The target is a DUF6894 domain-containing protein from Mesorhizobium, and the sequence used here may cover just one of its domains. The site lies mostly on its β-strands and their adjoining loops, and the binder is an antibody Fv, a pair of heavy and light variable domains.

Target sequence: MPVFFFDIQDGKTRSPDTEGTEYLGIAEAQADAIRMLVAIAQDEWHDGVKSALAVQVYDDKHRPVVAAKIDCAVTVYDGPLRAN

Starting design: VH: QVQLVESGGGVVRPGRSLRLSCAASGFTISNYDMNWVRQAPGKGLEWVAYISGPFGFIYYRDSVKGRFTISRDDSKNTLYLQMNSLRTEDTAVYYCAREPGIRPGLRVDEDDGEVWGLGTTVTVSS VL: DIVMTQSPLSLSVTPGEPASISCRSSQSLEEKYFQIYLDWYLQKPGHSPQLLIYLVSNRASGVPDRFSGSGSGTEYTLKISRVEAEDVGVYYCMQSDPNTSTFGQGTKLEIK

Co-folded model of the target and the binder:
């Protein structure tokens, strides 16, 4: 089965995969990459979004084959009424 | 072989603008995370701005947000720092730096190492 | 912002003797999913900075094995097992988090 490597990025920091993982194909690797991003966002963004999360997936010749990112934008408005 | 060359520094009055350039050779700039780092005369190092390789994520130190803009032109293999509304405290030598490339599944070798330019001097004075 | 505090700020060492520089962060640098971004730099007199140690303990290419890095949590250490004349300069730690990077104040190393 083909091997894929992940490089997960949170803003300026990274977690490059040195071991790789076997998948049936690129579609399965992509699905797992997206699940990783969602799980990390859920765990780390509970008090607000401070950075973007992304992943690049590399094949066994170390060529990038998938790129994905997850963004969350927040707008905070002034309150509808202010106390006098 | 791998080289970064900064240019565009000079002497300007407060409130004026400068654009710094950092020409990269021997590597493709968009494949690496890049930083601007500055050093005021007789002082320590201070991080200024960052742009990530593939996705182009951008971050700034708080004191320059809204005044400085990091960018790159991949066709010219060049990193830029547009500095607007310059203040005397922006006086420094500005370095362009490439972070080490840590690629998944490859052994890191000397060609992926960190690279610094020699710096370009910016002086903001009345 | 995370504050990085280096100790000592100045160090005078006899050639051949060991040296140790510490760096303390205002909060833990431990990450659940990501590596600890704590690096050490040397700036020799009149030169650009150069990377010595990245990700706490990895020596950069061409860095002698007398340099080593260690630490966890809020405490990080650069050790030089045997100081040589070419080691003079200012040493900086730097942390990176997702939004910012912060240098320590620097430690000047001199030869007695």
């Amino acid at each position: 089965m083909p091997v894929f490597f992940f490089d997960i990025q949170d803003g300026k920091t990274r977690s490059p995969d040195t071991e790789g993982t076997e998948y049936l194909g690129i579609a399965e690797a992509q699905a797992d990459a997206i699940r990783m991003l969602v799980a990390i966002a859920q765990d780390e963004w509970h008090d607000g979004v401070k950075s973007a999360l992304a992943v690049q997936v590399y094949d066994d010749k170390h060529r990038p084959v998938v790129a994905a990112k997850i963004d969350c934008a927040v707008t905070v408005y002034d309150g509808p009424l202010r106390a006098n | 072989q791998v080289q970064l060359v900064e240019s565009g520094g000079g002497v300007v009055r407060p409130g004026r603008s400068l654009r710094l350039s950092c020409a990269a050779s021997g590597f493709t700039i968009s494949n690496y995370d890049m930083n601007w780092v500055r050093q005021a005369p007789g002082k320590g190092l201070e991080w200024v701005a960052y742009i990530s390789g593939p996705f182009g994520f951008i971050y700034y130190r708080d004191s320059v947000k809204g005044r400085f803009t990091i960018s790159r032109d991949d066709s010219k293999n060049t990193l830029y720092l547009q500095m607007n509304s310059l203040r005397t405290e922006d006086t420094a030598v500005y370095y362009c730096a490439r972070e080490p490339g840590i690629r998944p599944g490859l052994r890191v070798d000397e060609d992926d190492g960190e690279v610094w330019g020699l710096g370009t001097t910016v002086t903001v004075s009345s | 912002d995370i504050v990085m505090t280096q100790s000592p700020l100045s160090l005078s060492v006899t050639p051949g003797e060991p040296a140790s520089i510490s760096c303390r962060s205002s909060q833990s640098l431990e990450e659940k999913y990501f590596q600890i971004y704590l690096d050490w730099y040397l700036q020799k007199p009149g030169h650009s900075p150069q990377l010595l140690i990245y990700l706490v303990s990895n020596r950069a290419s061409g860095v002698p094995d007398r340099f080593s890095g260690s630490g966890s949590g809020t405490e990080y250490t650069l050790k030089i097992s045997r100081v040589e004349a070419e080691d003079v300069g200012v040493y900086y730690c730097m942390q990176s988090d997702p939004n910012t990077s912060t240098f320590g104040q620097g430690t000047k190393l001199e030869i007695k």

All the structures and binding changes described here are computed predictions, not laboratory observations. Numbering runs sequentially along each chain and follows no antibody scheme. Binder residues are marked heavy or light, and all others belong to the target.

At the start, heavy CDR2 lies across target Gln9, Ala52, Ala54 and Lys69, while heavy CDR3 reaches Phe5, Pro16 and Tyr58. Both chains meet around target Lys12 and Arg14. Each mutant is compared with the template, the best design so far, which is initially the starting design.

The first mutant combines heavy Tyr50Arg and heavy Ser52Thr. The tyrosine hydrogen-bonds to target Gln9 and rests against Lys12, while the serine only grazes Gln9 and Arg14. The mutant ranks lower, and its position on the target is uncertain. An arginine may be unwelcome so near the positive charges of Lys12 and Arg14, but the effects of the two swaps cannot be separated.

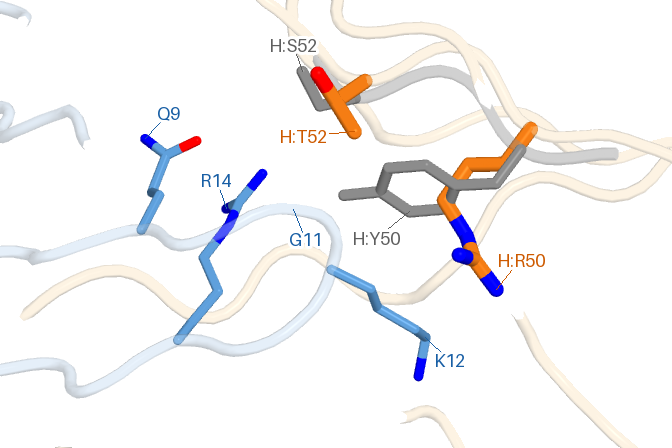
Heavy Tyr50Arg and Ser52Thr beside target Gln9, Lys12 and Arg14, with old side chains gray, new ones orange and target residues blue. These views use one predicted model apiece and draw its polar contacts as dashes; a bond that most other predictions lack is treated as absent in the text.

Heavy Phe55Leu replaces a ring that covers target Ala54, Gln56, Ala67, Ala68 and Lys69. The rank is about the same, so the template stays. Leucine only skims this surface, and heavy Pro54 loses its contact with Gln56. A smaller hydrophobic side chain apparently suffices here, even with looser packing.

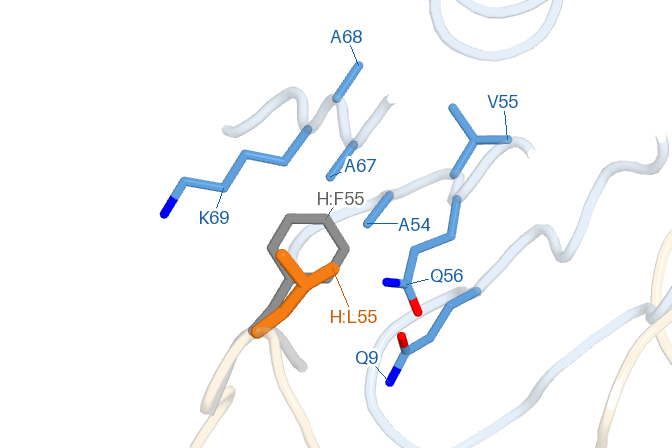
Heavy Phe55Leu with target Ala54, Gln56, Ala67 and Lys69.

Nearby, heavy Phe57Trp enlarges a ring that lies against target Gln9, Ala52, Ala54 and Lys69. This mutant ranks about level with the template and is set aside. Tryptophan keeps those neighbors and adds Gly11 and Leu53, while heavy Phe55 slips off Gln56. Either aromatic ring seems to cover the patch adequately.

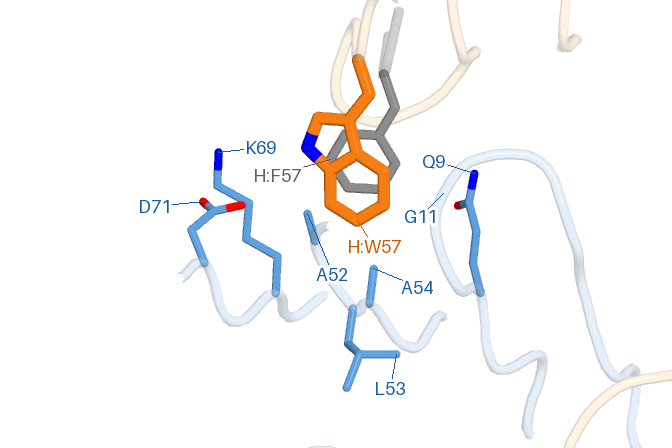
Heavy Phe57Trp with target Gln9, Gly11, Ala52, Leu53, Ala54 and Lys69.

Heavy Tyr59Met removes a tyrosine that touches target Gly11 and Lys12 and hydrogen-bonds to the backbone of Ala52. The ranking hardly moves, and the tyrosine stays. Methionine retains only the Lys12 contact, but heavy Asn35 gains a hydrogen bond to that lysine, which may offset the loss.

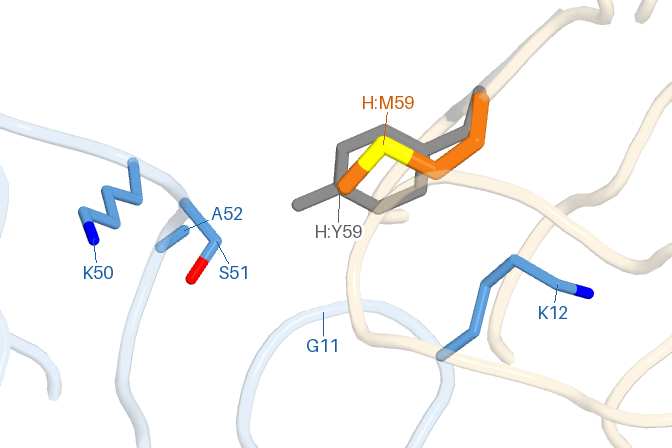
Heavy Tyr59Met with target Gly11, Lys12 and Ala52.

Light Tyr33Met changes a CDR1 residue that leans on target Ile40, Asp43 and Glu44, hydrogen-bonding to Asp43 and, through its own backbone, to Ser15. The mutant ranks higher and becomes the template. Methionine merely brushes Asp10, and both heavy Phe55 and light Phe34 lose some packing, so added contact does not explain the gain. However, light Glu31 no longer sits close to target Glu44. Relief of the repulsion between these two negative charges is a plausible cause.

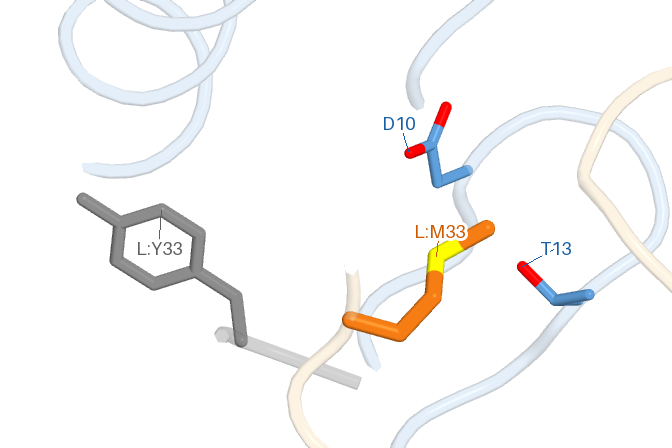
Light Tyr33Met with target Asp10 and Thr13, the old binder laid onto the new pose.

In CDR3, heavy Ile102Val trims one carbon from a side chain resting on target Pro16. There is no appreciable change in rank, and the swap is not kept. Valine still meets Pro16 and also touches Asp7 and Arg14, suggesting that either branched hydrophobic residue fits.

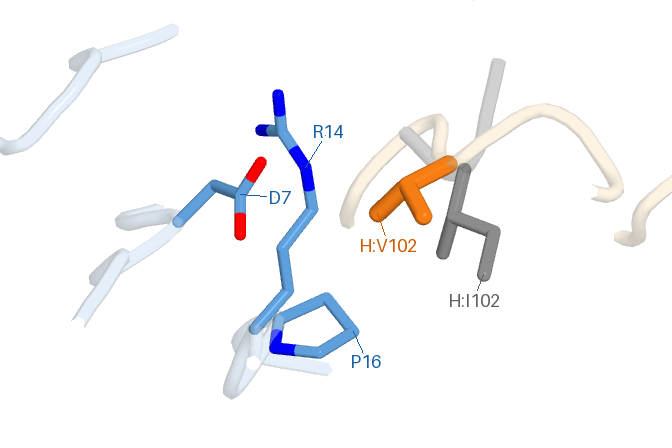
Heavy Ile102Val with target Asp7, Arg14 and Pro16.

The next mutant pairs heavy Phe57Trp with light Pro98Ser. The phenylalanine covers target Gln9, Ala52, Ala54 and Lys69, while the proline touches Asp10 and shares a backbone hydrogen bond with Lys12. Together the swaps leave the rank about where it was, and neither is kept. Tryptophan again reaches Gly11 and Leu53, and serine preserves the proline's contacts while hydrogen-bonding to Asp10. Light Lys32 gains a salt bridge to Asp10 and light Met33 meets Ile8 and Ser15, but heavy Tyr59 loses its bond to Ala52. Extra contacts need not mean stronger predicted binding.

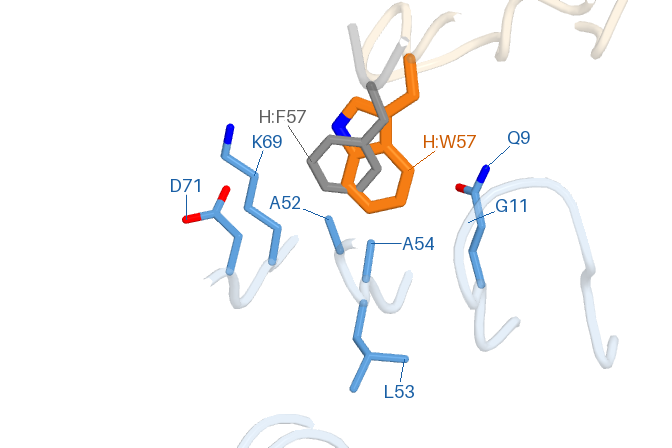
Heavy Phe57Trp with target Gln9, Ala52, Leu53, Ala54 and Lys69.

Heavy Pro104Arg alters a CDR3 residue nestled among target Phe5, Phe6, Asp7, Pro16 and Tyr58, its backbone hydrogen-bonded to His62. It ranks lower, and no reliable pose emerges. Proline is compact and stiffens a loop, so a long, flexible, charged replacement probably suits both the loop and this largely nonpolar patch less well.

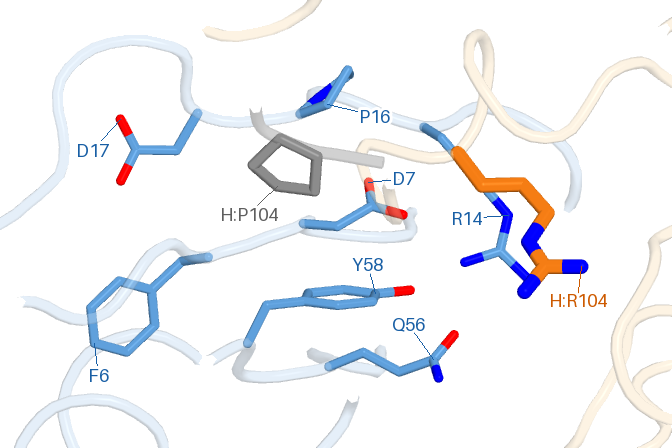
Heavy Pro104Arg laid onto the template's pose, with target Phe6, Asp7, Pro16 and Tyr58.

Heavy Phe55Glu and heavy Tyr59Ser come together. The phenylalanine now covers target Ala54, Ala67, Ala68 and Lys69, and the tyrosine spans Gly11, Lys12 and the Ala52 backbone. This mutant ranks far lower and cannot be placed with confidence. Each position has separately accepted a nonaromatic hydrophobic residue, so the likely problem is the loss of nonpolar surface, though neither swap can be blamed alone.

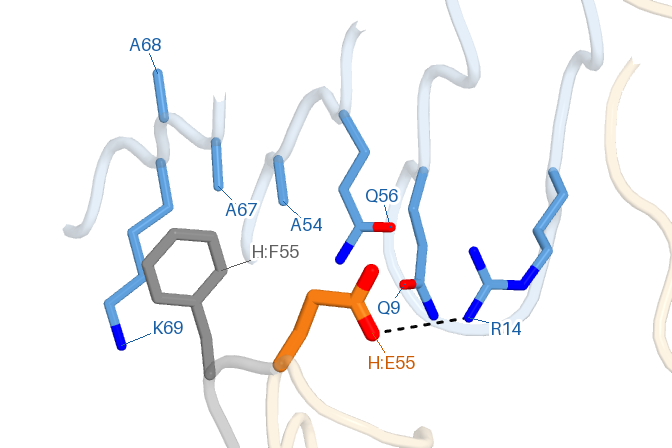
Heavy Phe55Glu with target Ala54, Ala67, Ala68 and Lys69.

Light Phe34Thr replaces a ring whose packing, in the current template, is limited to target Ser15. The two designs rank about equally, and the template is retained. Threonine makes only glancing contact with Ser15, which suggests that the ring contributes little in this pose.

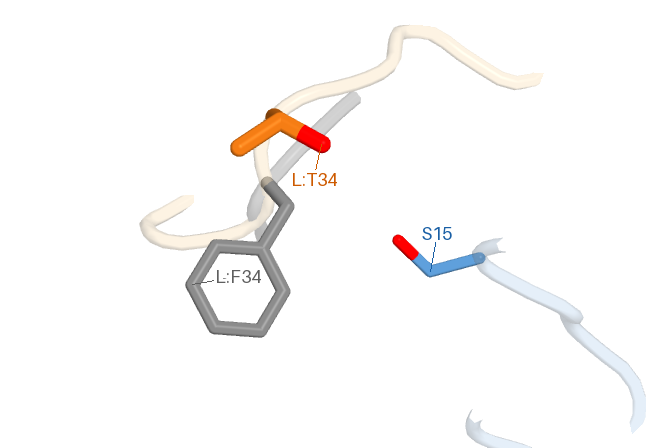
Light Phe34Thr with target Ser15.

Heavy Gly101Leu adds a side chain at a CDR3 position that has no consistent contact with the target. The result ranks higher and is the new template. Leucine just reaches target Tyr58, a touch too faint to explain the gain convincingly. It may also help by restricting a loop that glycine leaves flexible.

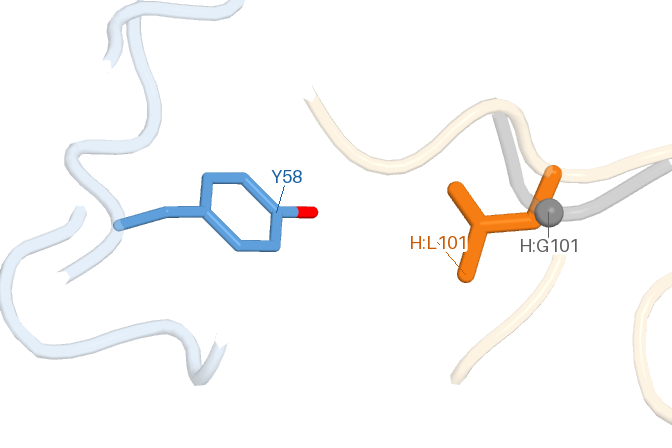
Heavy Gly101Leu with target Tyr58.

Light Asp97Trp puts a large ring in place of a CDR3 aspartate that lightly touches target Lys12 and Thr13. It ranks far lower. Tryptophan settles against Thr13, but light Pro98 loses its packing with Asp10, and heavy Tyr59 its hydrogen bond to Ala52. The bulk probably disturbs the fit of both chains, and removing a negative charge near Lys12 may add to the cost.

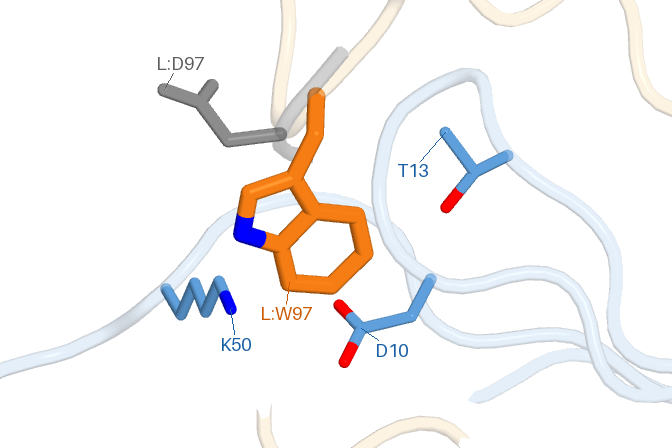
Light Asp97Trp with target Asp10, Thr13 and Lys50.

Another double mutant joins heavy Pro54Thr to light Gln35Phe. The proline sits against target Gln56, and the glutamine against Ser15. The pair ranks higher, and both swaps enter the template. Threonine only grazes Gln56 and Ala67, whereas phenylalanine covers Ser15 and Pro16, and light Tyr37 gains a hydrogen bond to Ser15. Heavy CDR3 also adjusts: heavy Arg103 bonds to the His62 backbone, while heavy Pro104 leaves Asp7 and Pro16 and trades its hydrogen bond to His62 for packing. Aromatic rings often pair well with proline, making the new Pro16 contact an attractive explanation, but neither swap is tested alone.

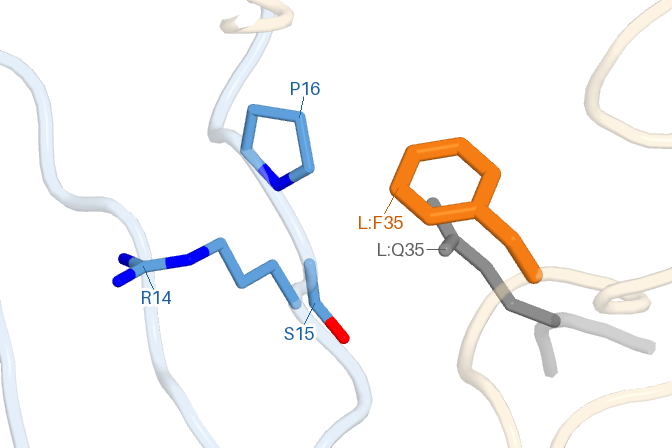
Light Gln35Phe with target Arg14, Ser15 and Pro16.

Heavy Phe57Lys returns to the ring lying over target Gln9, Ala52, Ala54 and Lys69. The mutant ranks far lower, with no dependable pose. Since tryptophan is tolerated here, lysine probably costs the binder a broad nonpolar face over the alanines, while also bringing a positive charge near Lys69.

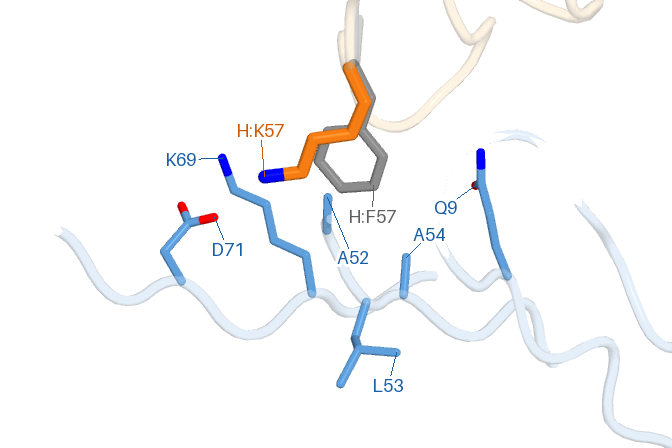
Heavy Phe57Lys laid onto the template's pose, with target Gln9, Ala52, Ala54 and Lys69.

Light Ser101Asp changes a serine that hydrogen-bonds to target Lys12. The rank is essentially unchanged, and serine stays. Aspartate forms a salt bridge with the lysine and the backbone of light Asp97 gains a hydrogen bond to it, while heavy Pro104 loses contact with His62. The cost of stripping water from a charged group may cancel the added attraction.

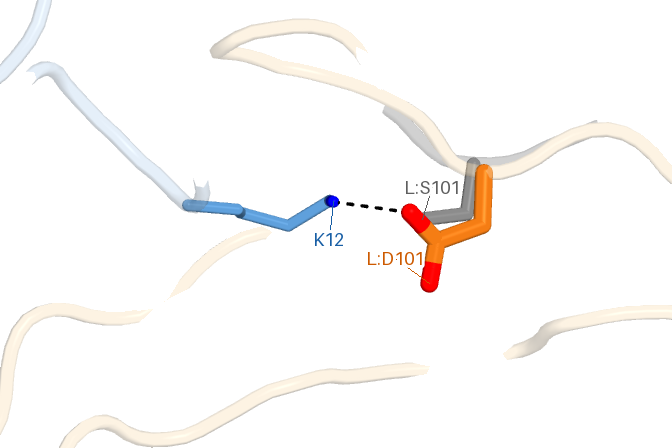
Light Ser101Asp with target Lys12.

Heavy Thr54Leu is combined with light Tyr37Ser. The threonine skims target Gln56 and Ala67. The tyrosine lies against Thr13 and Arg14 and hydrogen-bonds to Ser15 and the Arg14 backbone. This combination ranks lower. Leucine packs more closely on Gln56 and Ala67, and heavy CDR3 rearranges its contacts, but serine scarcely reaches Thr13 and light Phe35 comes off Pro16. Losing the tyrosine's interactions seems the likelier cause, although the swaps are not isolated.

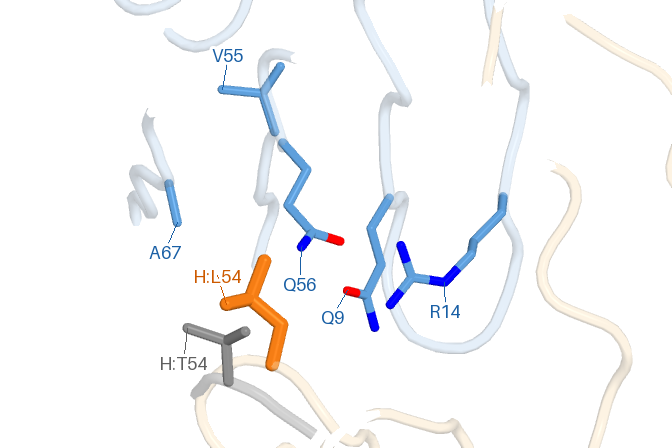
Heavy Thr54Leu with target Gln56 and Ala67.

Heavy Leu101Pro replaces the leucine at the edge of target Tyr58. The mutant ranks lower than the template. Proline, like the original glycine, makes no lasting contact with the target. Leucine thus outranks both the most flexible residue and the most constrained, so stiffness alone is an unlikely explanation. Its reach toward Tyr58, or the loop shape it allows, may be what matters.

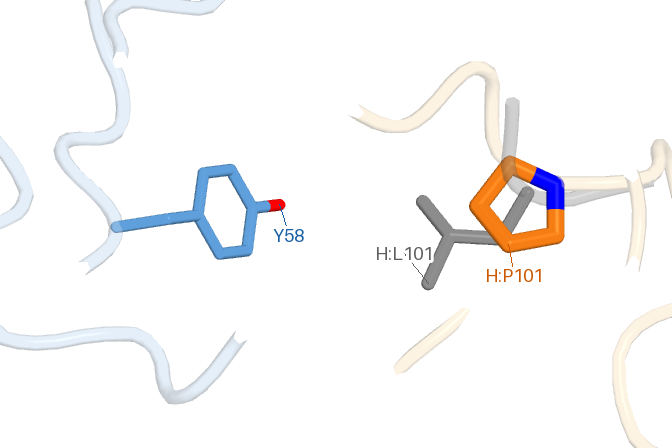
Heavy Leu101Pro with target Tyr58.

Light Ser96Arg lengthens a small CDR3 side chain that just brushes target Lys12 and Thr13. It ranks far lower. Arginine presses against Lys12, bringing two positive charges together, and heavy Pro104 loses its contact with Tyr58. Repulsion and crowding probably both contribute.

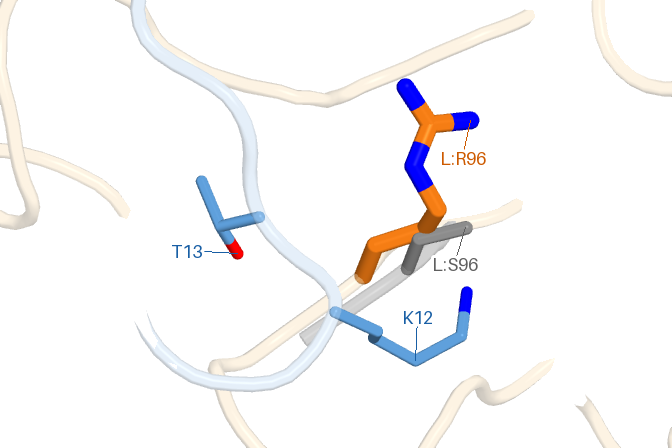
Light Ser96Arg with target Lys12 and Thr13.

The best design of the series carries light Tyr33Met, light Gln35Phe, heavy Pro54Thr and heavy Gly101Leu. It ranks far higher than the starting design, and its interface is predicted with moderate confidence.

Final design: VH: QVQLVESGGGVVRPGRSLRLSCAASGFTISNYDMNWVRQAPGKGLEWVAYISGTFGFIYYRDSVKGRFTISRDDSKNTLYLQMNSLRTEDTAVYYCAREPLIRPGLRVDEDDGEVWGLGTTVTVSS VL: DIVMTQSPLSLSVTPGEPASISCRSSQSLEEKMFFIYLDWYLQKPGHSPQLLIYLVSNRASGVPDRFSGSGSGTEYTLKISRVEAEDVGVYYCMQSDPNTSTFGQGTKLEIK

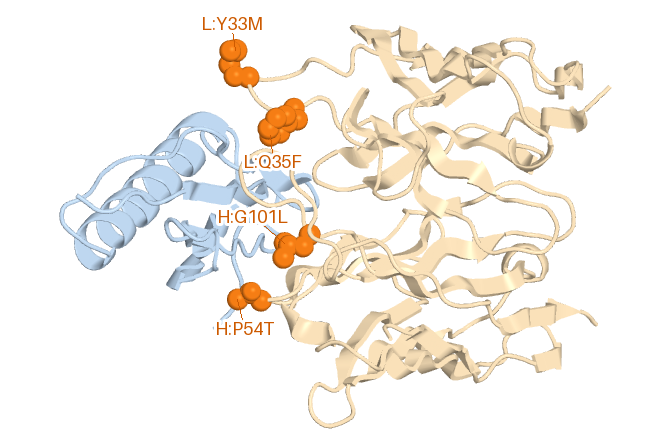
The whole final complex, with the target pale blue, the binder pale orange and the side chains that differ from the start shown as orange spheres.

Against this target, the predictions favor a binder that lays hydrophobic side chains over the strand surface around Ala52, Ala54 and Ala67. Heavy position 57 accepts phenylalanine or tryptophan, heavy 55 phenylalanine or leucine, and heavy 59 tyrosine or methionine. Near target Phe5 and Tyr58, they favor a compact proline at heavy 104 and leucine at heavy 101. Along target Thr13 to Pro16, the preferred arrangement has aromatic rings at light 35 and 37, though both are judged only in double mutants that also change heavy 54. Methionine is preferred to tyrosine at light 33, possibly because the loop then holds its acidic residue away from target Glu44.

The target's charged residues have partners of their own in the modelled complex. Heavy Asp33 forms a salt bridge with Arg14, while Lys12 is surrounded by heavy Trp47, Tyr50 and Tyr59, the backbone of light Pro98, and a small hydrogen-bond acceptor at light 101. The predictions argue against positive charge near Lys12, as at light 96, or at heavy 57 and 104. They also disfavor a bulky ring at light 97 and polar replacements at heavy 55 and 59 together.